Reading a Nanobody Interface One Change at a Time

Glu62 puts a negative charge on a helical patch of the target that is otherwise mostly small or greasy: alanines, Ser65 and, near the end of the chain, Met69. What should a binder set against such a surface? The target is a MerR family DNA-binding transcriptional regulator from Bacillales, or perhaps one domain of it.

Target sequence: MKKDLTIKKAAAALGVHQDTVKYWEEQKLIPPARRNPGNGYRIYNIAEIREIAKSRGICANELESALAMM

The binder is a nanobody, numbered sequentially along the chain shown.

Starting binder sequence: EVQLVESGGGLVQPGGSLRLSCAASGGSSSIDAMGWFRQAPGKEREFVAAIKVSDGHKAYADSVKGRFTISADNSKNTAYLQMNSLKPEDTAVYYCAKLERGRPRDWGQGTLVTVSS

Here is the predicted structure of the unmutated complex.
């Protein structure tokens, strides 16, 4: 069961570079990411990515297309 | 800059079927994926279906699963959307798009589908 995406994949779905997602987090424009307990890397589920897109004004139709094609 | 031309739209009764085509031409790079989107009057454009050209991987919006089938003919640079069991809520302008990493980058002009008694 695959539910979590890496920051690289989450950023690709959002149409931005992963450094942009890190910047948003640093500026508190999005909540702090959950972390993979095994390696400490940022992880995101689909619901979290949708909320990020909504808060950052990213088109829902483009996000859903990108997510569907992953 | 690829050019995308949709065709196959029209008026159909509820429960009917239509097949949309999207022919791609121009552009200097191969097409990674093709997608269909739609926009009903007064609503935002929404994702409908997509296909990855290289392996035929297909994805659908929940609202059309089981009723719509996307396909591609790589030799013609054409994607198709078979729409079955059409409902009035499927009424929209349908847009084809070239996708890069799953995101639309180039759009067609649209073809109108009206589902009405």
């Amino acid at each position: 069961m695959k539910k979590d995406l890496t920051i690289k994949k989450a950023a690709a779905a959002l149409g931005v570079h992963q450094d942009t997602v890190k910047y948003w987090e640093e500026q508190k424009l999005i909540p702090p990411a959950r972390r993979n307990p095994g390696n400490g890397y940022r992880i995101y589920n689909i619901a979290e990515i949708r909320e990020i897109a909504k808060s950052r004004g990213i088109c829902a139709n483009e996000l859903e297309s990108a997510l569907a094609m992953m | 800059e690829v050019q995308l031309v949709e065709s196959g739209g029209g008026l159909v009764q509820p429960g009917g079927s239509l097949r949309l085509s999207c022919a791609a031409s121009g552009g200097s790079s191969s097409i990674d994926a093709m997608g269909w989107f739609r926009q009903a009057p007064g609503k935002e454009r929404e994702f409908v279906a997509a296909i990855k050209v290289s392996d035929g991987h297909k994805a659908y919006a929940d609202s059309v699963k089981g009723r719509f089938t996307i396909s591609a003919d790589n030799s013609k640079n054409t994607a198709y959307l078979q729409m079955n069991s059409l409902k009035p809520e499927d009424t929209a302008v349908y847009y084809c798009a070239k996708l890069e990493r799953g995101r639309p980058r180039d759009w067609g002009q649209g073809t109108l589908v009206t589902v009405s008694s």

In the starting model, binder Arg103, in CDR3, forms a salt bridge with Glu62, and its side chain hydrogen-bonds to the backbone of Ala13. Its neighbour Pro104 also rests on Glu62, while the backbone of Gly102 bonds to Ser65 and Ala66. From CDR2, Ala50 meets Met69 and Ala59 meets Ala68. Framework residues Phe37 and Phe47 cover Asn61, Glu64, Ser65 and Ala68. All of these structures, and every outcome below, are computed from modelled interfaces; nothing here has been measured.

Each design is compared with the running best, which at first is the starting binder.

1. Problem: Does Pro104→Leu, in CDR3, strengthen or weaken the complex with the target? Solution: It weakens it greatly, by prediction. Proline sat against target Glu62; with leucine the model finds no placement it trusts. Perhaps the loop misses proline's stiffness, since leucine is not short of greasy surface.

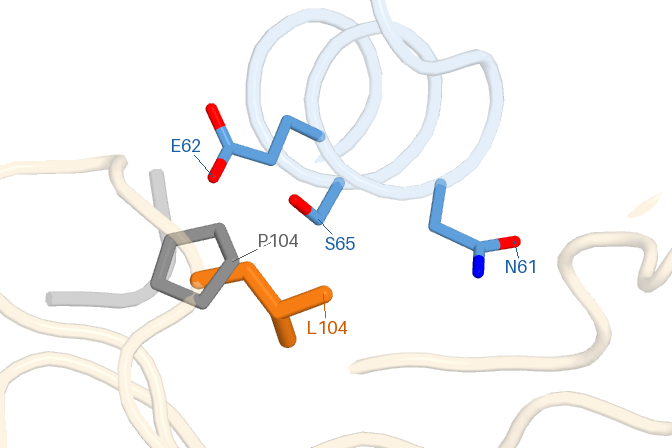
Binder change Pro104→Leu near target Asn61, Glu62 and Ser65, with the old side chain gray, the new one orange and the target's residues blue. In every panel, a dashed line is a polar contact in that particular model; a bond that most other predictions lack is treated as absent in the text.

2. Problem: Imagine a version of this binder that differs from the running best only by Pro104→Thr. How would its affinity for the target compare? Solution: Much lower, the model predicts. The contact with Glu62 is again lost along with any reliable pose. Threonine is smaller than leucine and polar, yet it too lacks proline's rigid ring, which may be what matters.

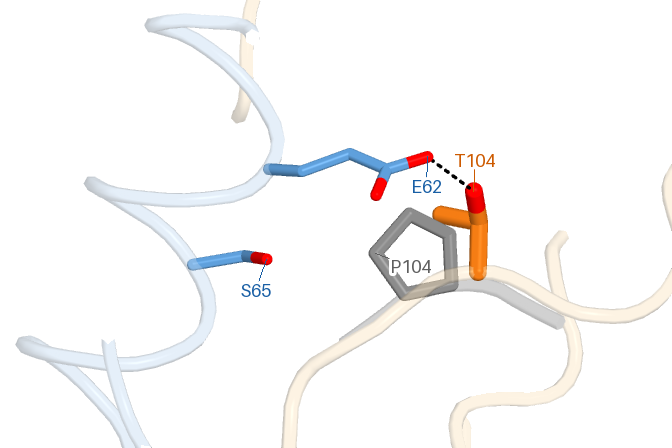
Binder change Pro104→Thr beside target Glu62 and Ser65.

3. Problem: Is Ala59→Thr, in CDR2, a change we would regret ordering, binding-wise? Solution: Probably; predicted binding gets much worse. Ala59 lies against Ala68 of the target, one small side chain on another. Threonine is bulkier and brings a hydroxyl, which may suit that contact poorly, and the model offers no dependable pose.

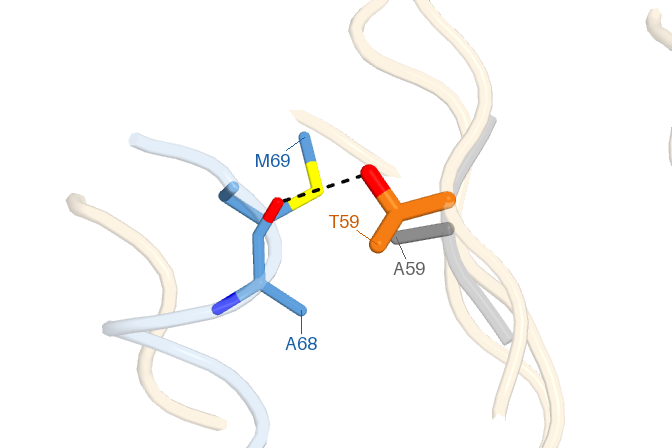
Binder change Ala59→Thr beside target Ala68 and Met69.

4. Problem: True or false: with Arg103→Leu, the binder no longer binds the target as well as the running best. Solution: True, and by a large predicted margin. Arginine pairs with Glu62, bonds to the backbone of Ala13 and covers Gly15. Leucine has neither charge nor hydrogen-bonding group to replace the first two, a likely reason that no convincing pose appears.

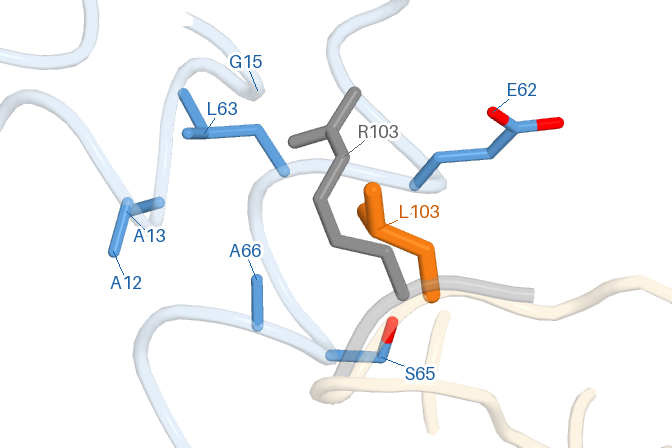
Binder change Arg103→Leu near target Ala13, Gly15 and Glu62.

5. Problem: If we make His57→Tyr/Arg103→Leu, joining a CDR2 change to one in CDR3, do we lose affinity? Solution: Yes, predicted affinity falls a long way. His57 only grazes Ala68, Met69 and Met70, whereas Arg103 holds Glu62 and Ala13. The pair yields no reliable pose. Leucine alone did as badly, so tyrosine at least brings no visible rescue; its own effect stays unknown.

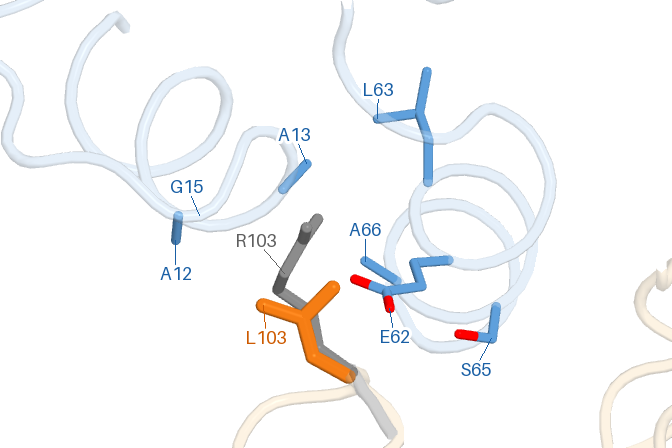
The Arg103→Leu part of the double change, near target Ala13, Gly15 and Glu62.

6. Problem: Does Ile51→Tyr/Gly102→Tyr, one change in CDR2 and one in CDR3, strengthen or weaken the complex? Solution: It weakens it greatly, by prediction. Ile51 merely brushes Met69, but the backbone of Gly102 bonds to Ser65 and Ala66. Two large aromatic rings may crowd this close contact. With no trusted pose, the model cannot say which one does the harm.

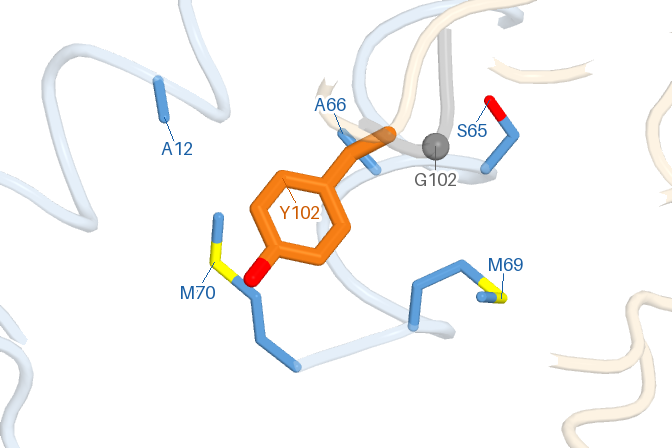
The Gly102→Tyr part of the double change, near target Ser65, Ala66 and Met69.

7. Problem: Imagine a version that differs from the running best only by Ala50→Gly, in CDR2. How would its affinity compare? Solution: Higher, the model predicts. Glycine gives up most of alanine's contact with Met69. In exchange, binder Leu99 now lies on Met69 and Arg105 forms a salt bridge with Glu62. Removing a methyl group may let CDR3 settle closer. This design becomes the running best, so Gly50 is carried forward.

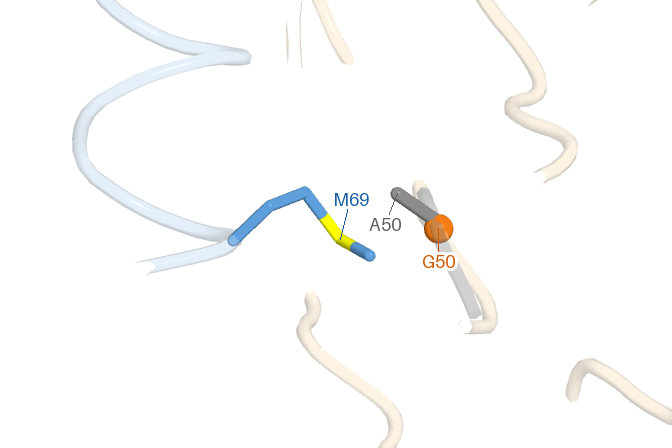
Binder change Ala50→Gly beside target Met69.

8. Problem: Is Arg103→Leu, now tried alongside Gly50, a change to regret? Solution: Probably; predicted binding gets worse. This time there is a pose, with leucine against Glu62 and Ala66. But Arg103's salt bridge and its bond to Ala13 are gone, as are the Arg105 salt bridge to Glu62 and Phe37's contact with Asn61. Greasy contact seems a poor trade for lost charge pairing. The Gly50 design stays the reference.

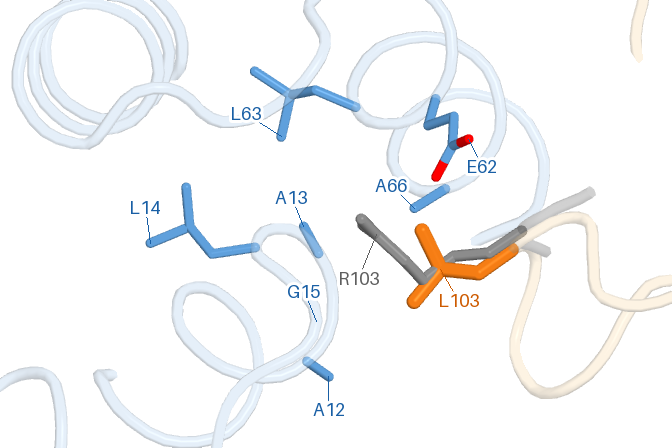
Binder change Arg103→Leu near target Ala13, Glu62 and Ala66.

9. Problem: True or false: with Leu99→Ile, in CDR3, the binder no longer binds the target as well as the running best. Solution: True, and the predicted loss is large. Leu99 rests on Met69; isoleucine leaves no dependable pose. The two side chains are equally greasy and equal in size, differing only in where they branch, so the contacts do not really explain so steep a fall.

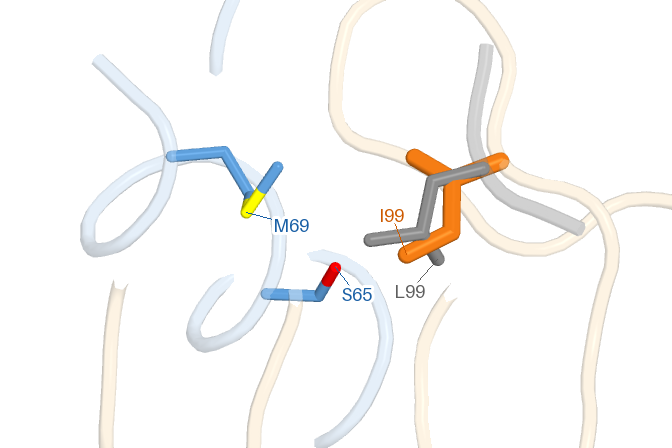
Binder change Leu99→Ile near target Ser65 and Met69.

10. Problem: If we make Gly50→Trp, do we lose affinity? Solution: Yes, a great deal, by prediction. Gly50 hardly contacts Met69, and one might hope that a broad aromatic ring would cover it. Instead the model finds no credible pose, perhaps because so large a side chain does not fit there.

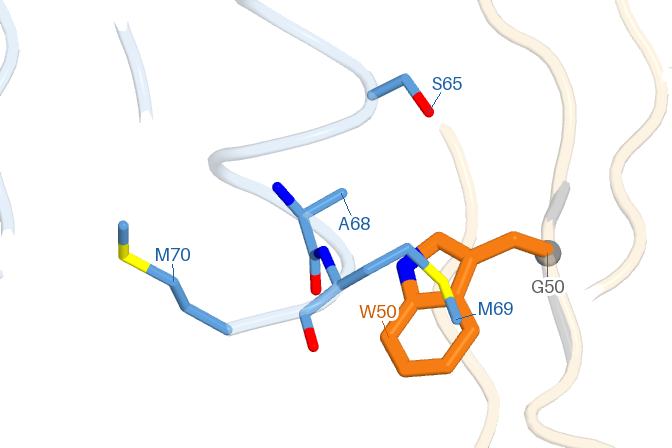
Binder change Gly50→Trp, laid onto the earlier design's pose, near target Ala68, Met69 and Met70.

11. Problem: Does Arg105→Pro, in CDR3, strengthen or weaken the complex? Solution: It weakens it greatly, the model predicts. Arg105 forms a salt bridge with Glu62. Proline carries no charge to answer that glutamate, and it also stiffens the loop; either could contribute to the missing pose.

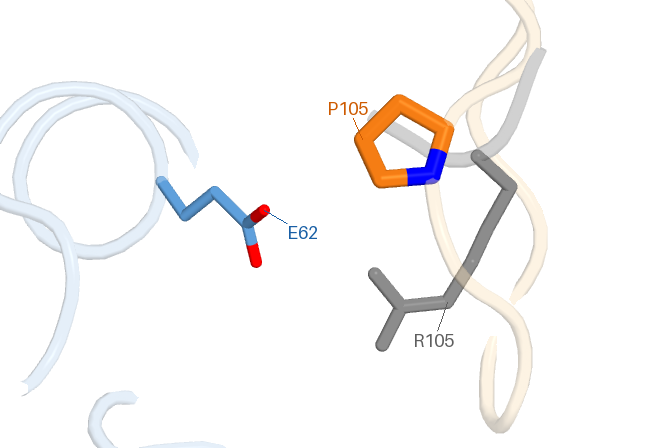
Binder change Arg105→Pro, laid onto the earlier design's pose, beside target Glu62.

12. Problem: Imagine a version that differs from the running best only by Gly102→Ser. How would its affinity compare? Solution: Lower, by prediction. Yet the backbone bonds to Ser65 and Ala66 survive, serine adds contact with Ala66 and Met69, Ala59 reaches Met69 and Arg103 lies on Glu62. The contacts look richer, not poorer, so they do not account for the result.

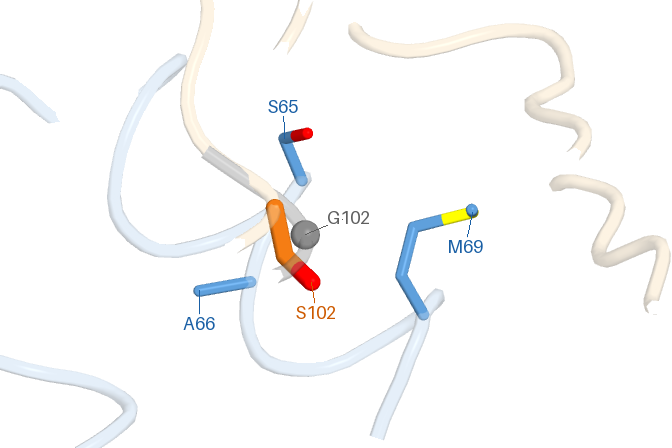
Binder change Gly102→Ser beside target Ser65, Ala66 and Met69.

13. Problem: Is Gly50→Ser/Arg105→Leu, spanning CDR2 and CDR3, a change to regret? Solution: Probably; predicted binding gets much worse. Gly50 has only a faint contact with Met69, while Arg105 pairs with Glu62. Leucine cannot keep that charge pairing, which may count heavily. Still, no reliable pose emerges, and serine's share cannot be separated.

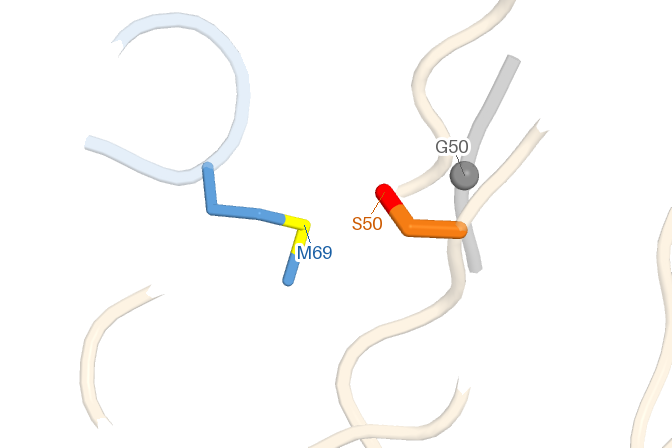
The Gly50→Ser part of the double change, beside target Met69.

14. Problem: True or false: with Lys52→Arg, in CDR2, the binder no longer binds the target as well as the running best. Solution: False; it is predicted to bind better. Lys52 just skims Met69, whereas the side chain of Arg52 hydrogen-bonds to that residue's backbone. Nearby, His57 now bonds to the backbone of Ala68 and lies on Met69. Arginine keeps the positive charge and has more hydrogen-bonding groups, a plausible advantage. Arg52 joins Gly50 in the new running best.

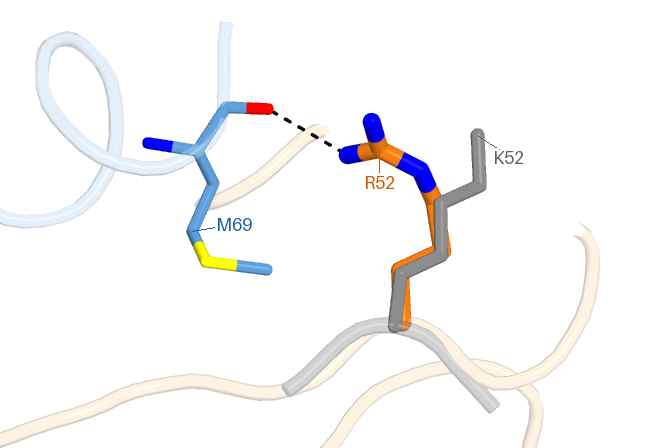
Binder change Lys52→Arg beside target Met69.

15. Problem: If we make Gly50→Lys, do we lose affinity? Solution: Yes, heavily, by prediction. In place of a residue that scarcely meets Met69 comes a long, charged chain, and no trustworthy pose survives. Its bulk, or its charge beside greasy methionine, may be unwelcome.

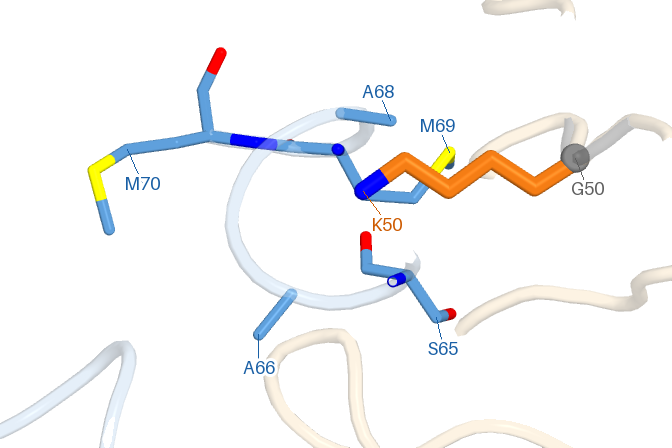
Binder change Gly50→Lys, laid onto the earlier design's pose, near target Ala66, Met69 and Met70.

16. Problem: Does Arg103→Val strengthen or weaken the complex? Solution: It weakens it, the model predicts. Valine still rests on Glu62, but the salt bridge, the bond to Ala13's backbone and the contact with Gly15 all vanish. A short, greasy side chain cannot supply the lost polar interactions, probably the main cost.

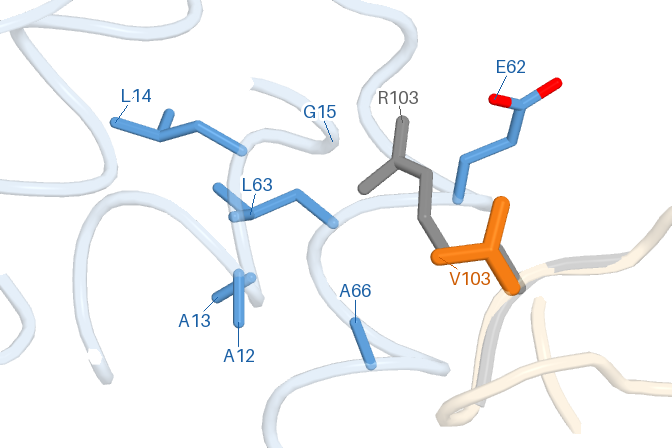
Binder change Arg103→Val near target Ala13, Gly15 and Glu62.

17. Problem: Imagine a version that differs from the running best only by Leu99→Gln. How would its affinity compare? Solution: Lower, by prediction. Leucine's contact with Met69 gives way to a hydrogen bond between Gln99 and Ser65. One polar bond is gained, but greasy contact is lost, and that seems not to pay.

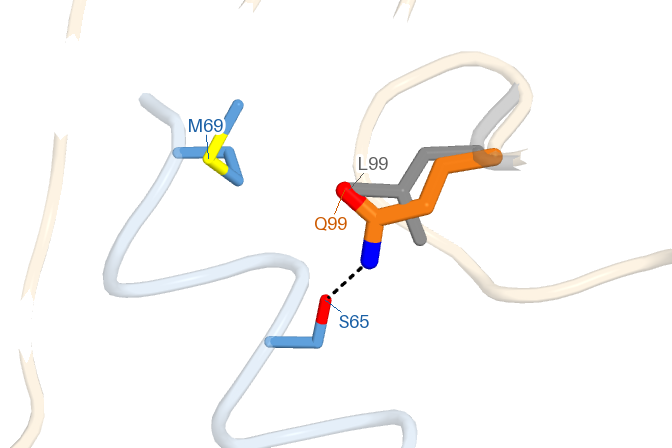
Binder change Leu99→Gln beside target Ser65 and Met69.

18. Problem: Is Gly102→Leu a change to regret? Solution: Probably; predicted binding gets much worse. Leucine touches Ala66, Met69 and Met70, and the backbone bond to Ser65 remains. However, the backbone bond to Ala66 goes, as does His57's bond to Ala68. The added bulk may disturb this closely bonded stretch.

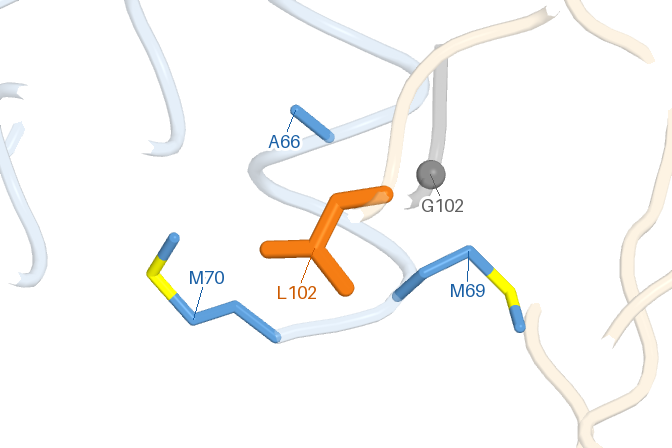
Binder change Gly102→Leu near target Ala66, Met69 and Met70.

19. Problem: True or false: with Ala33→Gln/Arg103→His, a CDR1 change joined to one in CDR3, the binder no longer binds the target as well as the running best. Solution: False; it is predicted to bind better. Ala33 had no steady contact, and Gln33 only grazes Met69. His103 gives up the links to Glu62, Ala13 and Gly15, but its side chain bonds to the backbone of Ala12 and lies on Ala66. Leu99 loses Met69. Histidine remains polar, which may help, though the pair was never split. Both changes are carried forward.

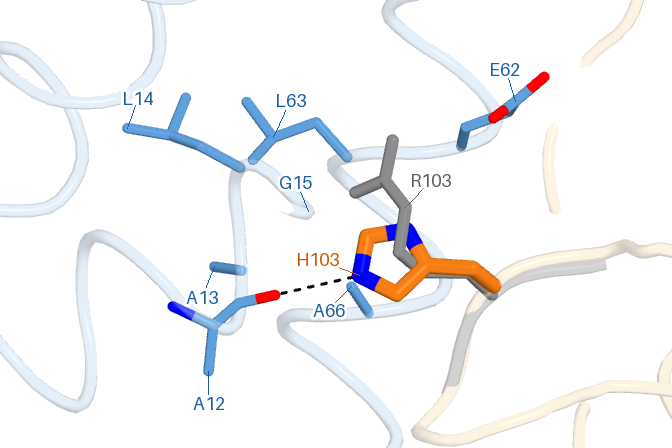
The Arg103→His part of the double change, near target Ala12, Glu62 and Ala66.

The overall best is therefore this last design, with Gln33, Gly50, Arg52 and His103. It is predicted to bind far better than the starting binder, through a confidently modelled interface.

Final binder sequence: EVQLVESGGGLVQPGGSLRLSCAASGGSSSIDQMGWFRQAPGKEREFVAGIRVSDGHKAYADSVKGRFTISADNSKNTAYLQMNSLKPEDTAVYYCAKLERGHPRDWGQGTLVTVSS

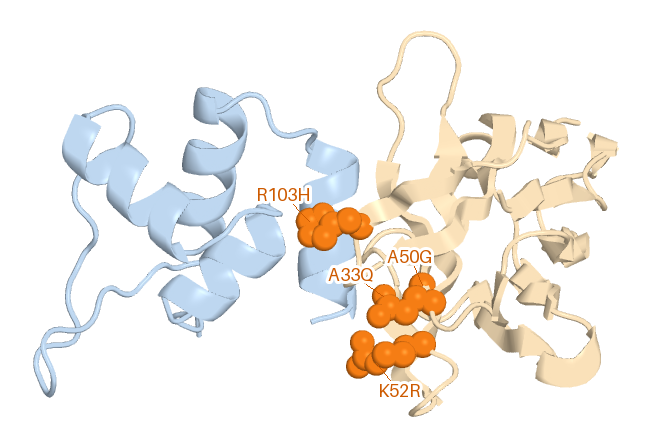
The whole final complex, with the target pale blue, the binder pale orange and the side chains that differ from the start shown as orange spheres.

What, then, does this target want from a binder? The predictions favor a close-fitting CDR3. Position 102 should stay glycine, its backbone bonded to Ser65 and Ala66: serine and leucine both cost affinity, as did tyrosine in a pair. Position 104 should stay proline against Glu62. Position 103 wants a polar side chain that can reach the backbone near Ala12 and Ala13; leucine and valine fail, while histidine succeeds only in company with Gln33, so its credit is shared. Arginine is the safer choice at 105, although its salt bridge is not among the final contacts. Leucine is the best residue tried at 99, even though the final design no longer rests it on Met69.

In CDR2, position 50 favors glycine, and large side chains there should be avoided. Arginine at 52 and histidine at 57 hold the backbone of Met69 and Ala68, and a small alanine at 59 suits Ala68. Phe37 and Phe47 supply greasy cover from the framework, but neither was varied, so their importance is presumed. The broader lesson is that extra contact alone is a poor guide: at position 102, side chains that touched more of the target were still predicted to bind less well.